Side-chain replacements in a minibinder against a Spiroplasma hibernation factor

The surface covered by this binder was a sheet of strands on ribosome hibernation-promoting factor, an HPF/YfiA family protein from an unclassified Spiroplasma. Valines and histidines lay there among charged side chains. The 91-residue starting minibinder set helix 4 across the sheet and helix 1 against the target's C-terminal tail. Every structure and binding effect described here was computed rather than measured.

Target sequence: MQFVIRGKNIEVTEAIRERIINSLEKISKYKIINLDDTIHVEVRTYKENLSRVRVVLDLKGKSNHLHAEGQHIDLYVAIDEVRHKLEEQLRRMKDRWIPRGKEKFTKVEFPVDLTLDEDI

Starting binder sequence: GFINTLKLMLRLSRVALERLEKKDQSDPEIRRNIKNGRRIIRKGKEAIAKGDEGAIKEIYQEVQRIDNTDDDDAESLSFYMWVALTRYLNQ

This is the structural model for those sequences.
């Protein structure tokens, strides 16, 4: 999985970069994730006590995108929150593979269908 | 290609703009963010219509000039443009 990372109002140090990768790379356990799939990560602080992490995961083999964000006073907790939200979405995508007789993946967790529309 | 990149950017930015437009517009920062978001979307639509590939870079530079705001939906515009631009440049 390929990481593209930026910071806003925070320097993305080696330690922060390693923590982002070590936490989010755990989602690679899901078989839908390919080696060349890309995840864009933004880390941001508003005040010295509040952090936000935003991600877009590009599932190139599925022509699909997953979006998640987390917010916490501890940046590393916000990163873990984002990982959990991505895992929930990935589990729901896995359940849509399950044959008839199981509840289908019904609602997207993010506000935007990232599949492009010709009329936009 | 650049058309698909702009379409992705516009779709993501439209959601962020709709959220901004529902906020308390008595706040001048919210009004400024709405004005900026509408301008960016308009420029993106014009670039698609004209096939103006150079516009992606200009739009991205304009998004980067948006004041550093605490509003989450305004910051989403910057993030979505960054995702779209990096996808375009890496094709």
């Amino acid at each position: 999985m390929q990481f593209v990372i930026r910071g806003k109002n925070i320097e993305v140090t080696e330690a922060i970069r390693e923590r982002i990768i070590n936490s989010l790379e755990k989602i690679s356990k899901y078989k839908i994730i390919n080696l060349d799939d890309t995840i864009h990560v933004e880390v941001r602080t508003y005040k010295e006590n509040l952090s936000r992490v935003r991600v877009v995961l590009d599932l190139k083999g599925k022509s699909n995108h997953l979006h998640a964000e987390g917010q916490h006073i501890d940046l590393y907790v916000a990163i873990d929150e984002v990982r959990h939200k991505l895992e929930e979405q990935l589990r729901r995508m896995k359940d849509r593979w399950i044959p008839r007789g199981k509840e289908k993946f019904t609602k997207v967790e993010f506000p935007v269908d990232l599949t492009l529309d010709e009329d936009i | 290609g650049f058309i698909n990149t702009l379409k992705l950017m516009l779709r993501l930015s439209r959601v962020a703009l709709e959220r901004l437009e529902k906020k308390d517009q008595s706040d001048p920062e919210i009004r400024r963010n709405i004005k900026n978001g509408r301008r960016i979307i308009r420029k993106g639509k014009e670039a698609i219509a004209k096939g103006d590939e150079g516009a992606i870079k200009e739009i991205y530079q304009e998004v980067q000039r948006i004041d550093n705001t605490d509003d989450d939906d305004a910051e989403s515009l910057s993030f979505y443009m960054w995702v779209a631009l990096t996808r375009y440049l890496n094709q």

With Y80T in the starting sequence, predicted affinity was lower. The helix 4 tyrosine had rested against target H67 and hydrogen-bonded to it. Threonine keeps a hydroxyl but probably lacked the reach and ring surface to substitute, although the variant could not be placed reliably on the target.

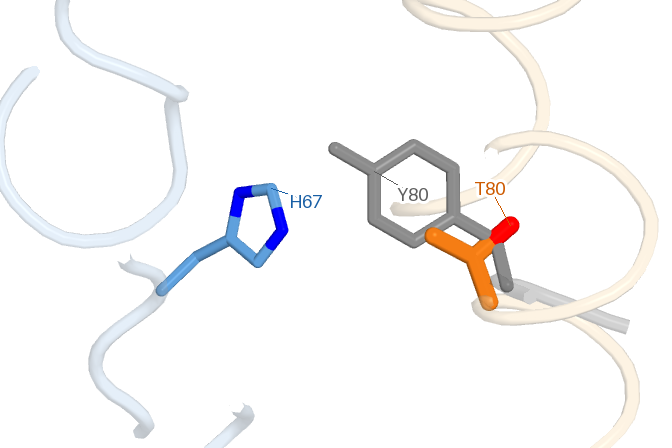
Y80T beside target H67, with the old side chain gray, the new one orange and target residues blue. Only one of the repeated predictions is pictured each time, with dashes for its possible hydrogen bonds; the description keeps to bonds found in a majority of the models.

The F79K variant was a far weaker predicted binder than the running best, still the starting design. In helix 4, F79 had lain against target E42, R54, V55 and V56. No dependable pose emerged for lysine, whose charge would plausibly be costly to bury beside valines and an arginine.

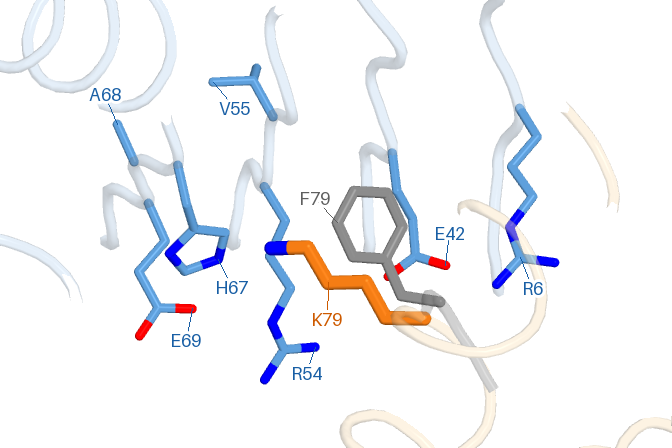
F79K laid onto the earlier pose, near target R6, E42, R54, V55 and H67.

The E75Q variant engaged the target far more strongly in the prediction than the running best did. The helix 4 glutamate had formed a salt bridge with target R44 but sat close to the negative E42. Glutamine stayed against R44 and hydrogen-bonded to target R52, suggesting that relief of repulsion outweighed the lost bridge. This variant became the running best.

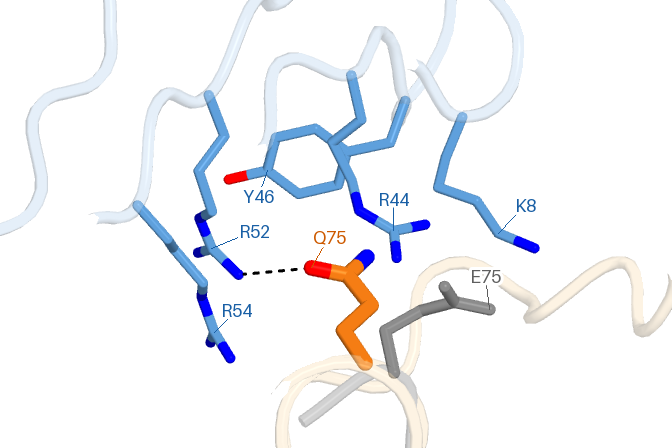
E75Q among target K8, R44, Y46, R52 and R54.

Against the running best, the computed outcome of R14E+D67S+N68M+F79I was negative for binding. Isoleucine at binder position 79 kept contact with target E42 and R54 but lost V55 and V56. Binder position 14 lost its salt bridge to target E118, loop residue M68 gained a backbone hydrogen bond to target R44, and the pose shifted. No single replacement could be blamed.

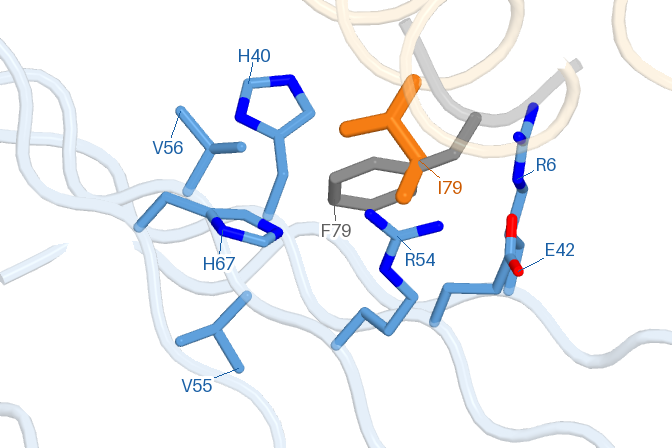
F79I with target H40, E42, R54, V55 and V56.

As a variant of the running best, R19E was predicted to bind far more weakly. The helix 1 arginine had hydrogen-bonded to the backbone of target P111, whereas glutamate held no lasting contact. Glutamate cannot donate that bond, and the acidic tail may also have repelled it.

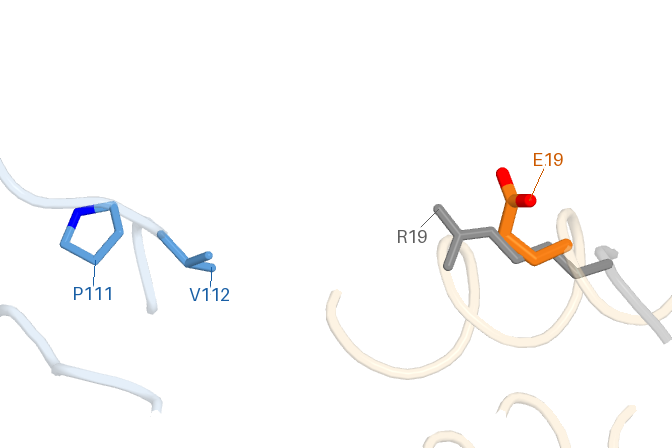
R19E near target P111 and V112.

Once L12Y was in the sequence, modelled affinity fell. The helix 1 leucine had nestled against target F110 and V112, but tyrosine found no stable partner. Its larger, more polar ring perhaps fitted that hydrophobic patch poorly.

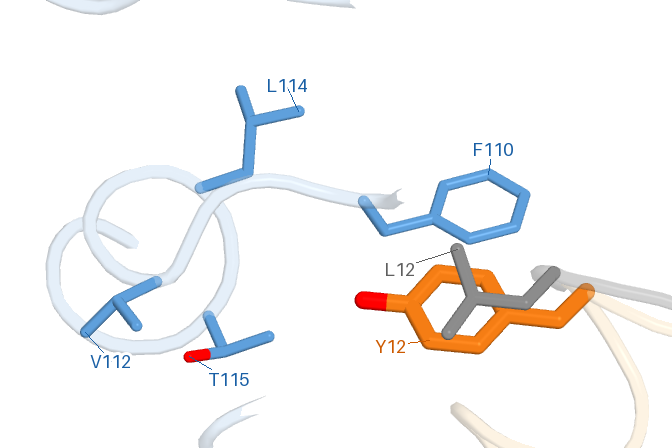
L12Y with target F110, V112, L114 and T115.

The L12S+R14M+F79Y+V83R variant was a far weaker predicted binder than the running best. In helix 4, Y79 hydrogen-bonded to the backbone of target H40 and V56, and R83 formed a salt bridge with target D58. Meanwhile, both helix 1 replacements lost their hold on the tail. Those losses, or the cost of burying polar groups, may have outweighed the new bonds.

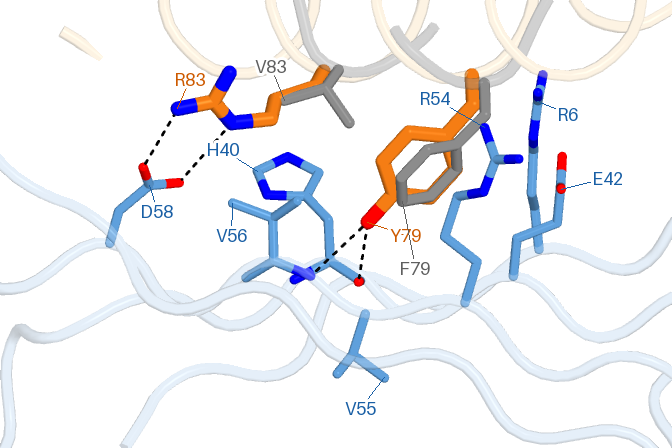
F79Y+V83R among target H40, E42, R54, V56 and D58.

The I3L+Q75I+F79M+V83L variant was computed to engage the target far less strongly than the running best did. Binder I3 had only grazed the tail, but Q75 had bonded to target R52, F79 had covered the sheet, and V83 had touched target H40. Disturbing these helix 4 positions together was a plausible cause, though without a trustworthy pose the new contacts remained unknown.

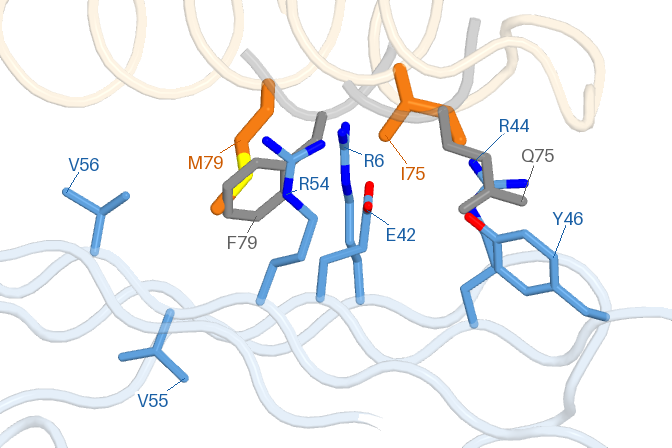
Q75I+F79M near target E42, R44, Y46, R54 and V56.

For G1S+L12K+I66Q+R87I, the computed outcome was positive for binding. Binder S1 gained a backbone hydrogen bond to target S63, and K12 brushed target H65 where leucine had met the tail. Loop position 66 lost a backbone hydrogen bond to target K8, and helix 4 position 87 lost its salt bridge with target D58. Elsewhere, binder M9 settled against target H65, and Q75 against target Y46. These mixed changes did not single out a cause, and all four replacements were carried forward.

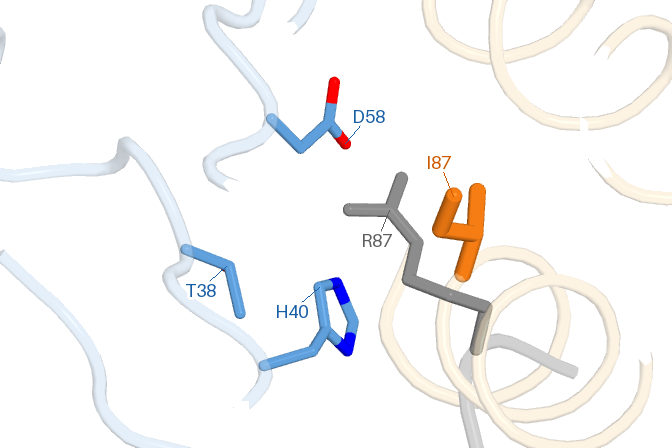
R87I beside target T38, H40 and D58.

As a variant of this new running best, R14H was about equally effective in predicted binding. The helix 1 arginine had formed a salt bridge with target D119, while histidine made no persistent contact. That bridge apparently contributed little, as is common for ion pairs near a chain end.

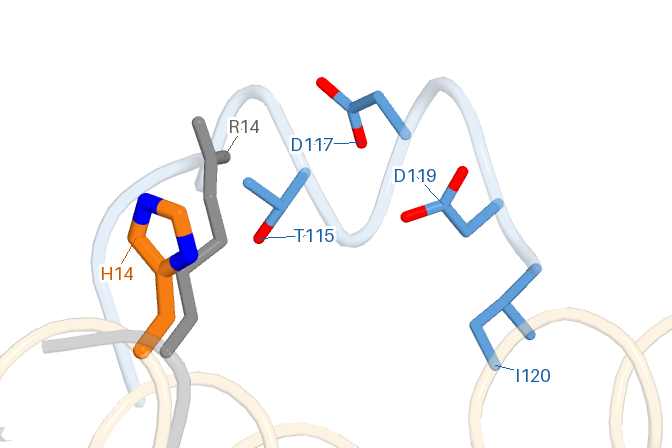
R14H near target T115, D117, D119 and I120.

With R14Y+K45H+Q66M+Q75M in place, expected affinity was lower. The pose moved, and binder positions 14 and 45 traded polar bonds to the tail for packing, Y14 on target P111 and H45 on target V112 and T115. Binder M66 only skimmed target K8, while M75 stayed against target R44 but lost the hydrogen bond to Y46. The combined loss of polar bonds may have mattered.

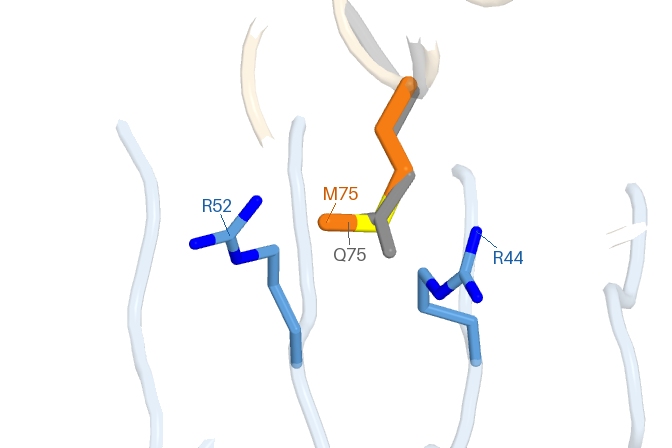
Q75M near target R44 and R52, with the old binder laid onto the new pose.

The K45S variant was little different from the running best in predicted binding and was not kept. The helix 2 lysine had hydrogen-bonded to the backbone of target E118 and leaned on I120. The shorter serine did neither, suggesting that these contacts with the tail's tip were also dispensable.

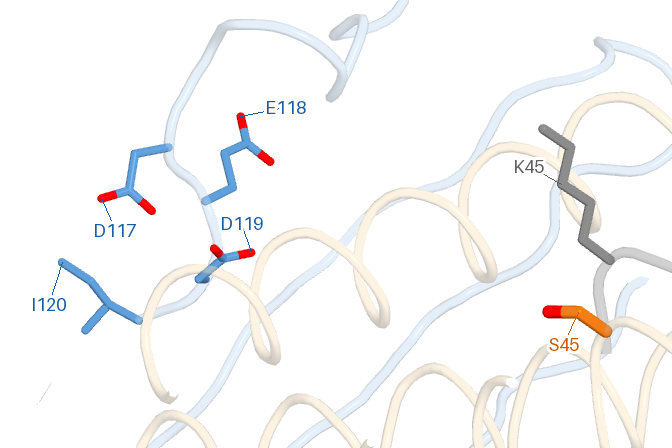
K45S with target D117, E118, D119 and I120.

The S76A variant engaged the target more strongly in the model than the running best did. The helix 4 serine had hydrogen-bonded to target R54, which alanine scarcely touched. However, binder D72 gained a backbone hydrogen bond to R54, and binder D70 bonded to the backbone of target K47. Alanine favors helices and may have helped seat this segment. The replacement joined the running best.

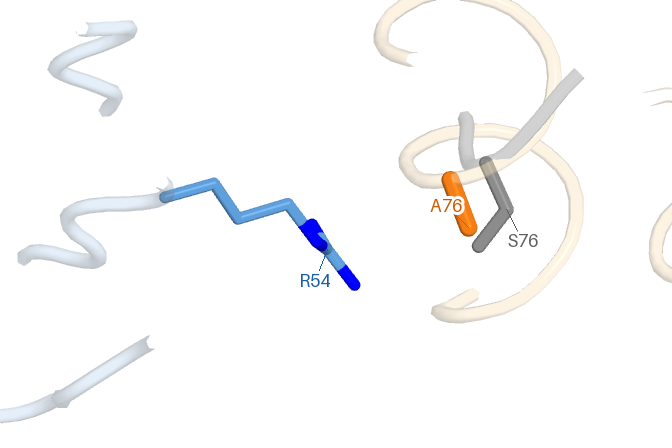
S76A beside target R54.

Compared with that running best, L20V+D67P+D70E+Q75W was computed to be strongly negative for binding. In the binder's loop, proline removed the salt bridges from D67 to target K8 and R44, and position 70 moved from target K47 to Y46. Binder W75 lost glutamine's hydrogen bonds to target R52 and R54, while position 20 had no regular contact before or after. Poorer pairing with the basic sheet was a likely explanation.

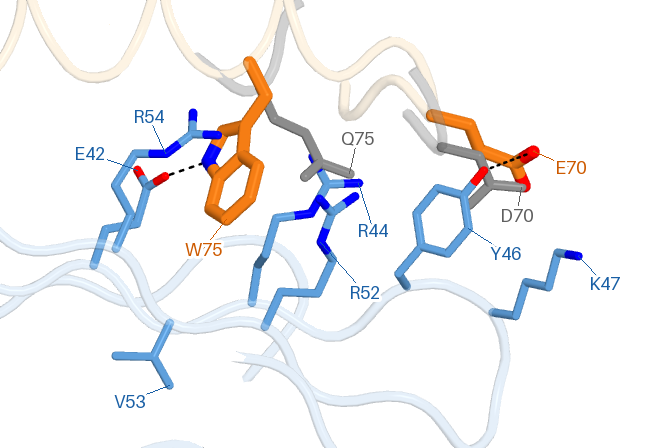
D70E+Q75W among target E42, R44, Y46, K47, R52 and R54.

As a variant of the running best, D72Q was a weaker predicted binder. The helix 4 aspartate had formed a salt bridge with target R52, whereas glutamine offered only hydrogen bonds to target R52 and R54. Negative charge probably suited this spot beside the arginines better.

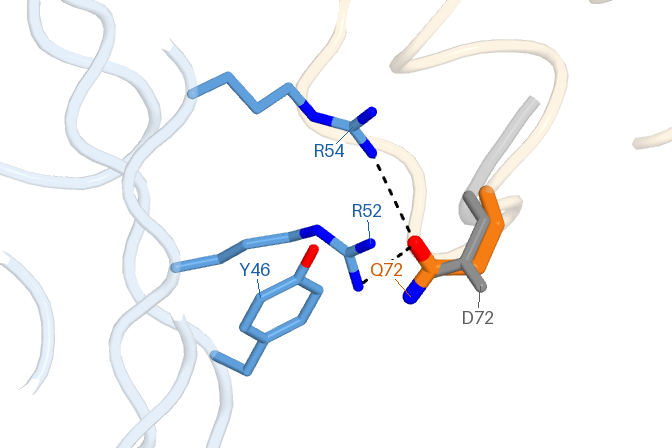
D72Q with target Y46, R52 and R54.

Once Q75W alone was in the sequence, predicted affinity was far lower. Tryptophan spread over target E42, R44, R52 and R54 and hydrogen-bonded to E42, but glutamine's bonds to R52 and R54 disappeared. Backbone hydrogen bonds from binder V63 and R65 to target R6 and K8 went too, suggesting that the bulky ring displaced the nearby chain. This replacement could therefore account for much of the loss in the earlier combination containing it.

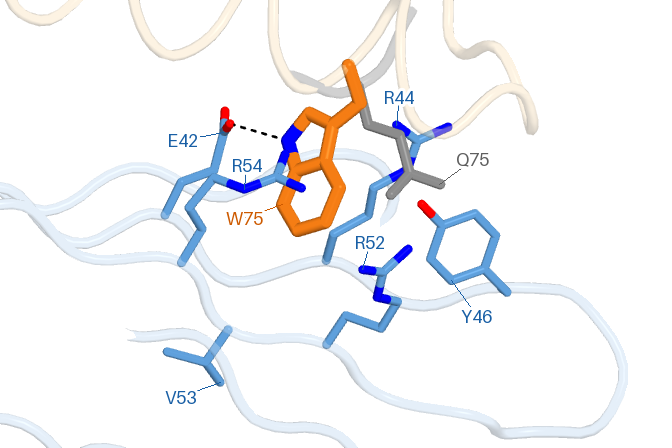
Q75W among target E42, R44, Y46, R52 and R54.

The best design overall carried G1S+L12K+I66Q+E75Q+S76A+R87I. It had a confidently modelled interface and was predicted to bind far better than the start.

Final binder sequence: SFINTLKLMLRKSRVALERLEKKDQSDPEIRRNIKNGRRIIRKGKEAIAKGDEGAIKEIYQEVQRQDNTDDDDAQALSFYMWVALTIYLNQ

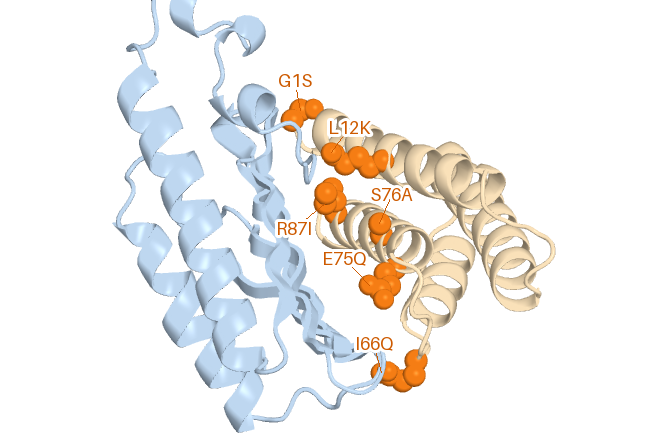
The final complex, with the target pale blue, the binder pale orange and side chains that differ from the start as orange spheres.

The predictions favored a binder that laid helix 4 aromatics on the sheet: F79 over target E42 and R54 to V56, and Y80 against target H67. Binder W82 covered target V4 to R6, H40 and V41, although it was never varied. Beside these rings, the predictions preferred neutral glutamine at binder position 75, a negative charge at 72 and alanine at 76. Loop aspartates 67 and 70 complemented the target's basic residues, but were replaced only in combinations.

On the binder, the predictions disfavored lysine at 79, threonine at 80, an acid or a bulky ring at 75, glutamate at 19 and tyrosine at 12. Positions 14 and 45 could each give up their contacts with the tail's tip at little predicted cost.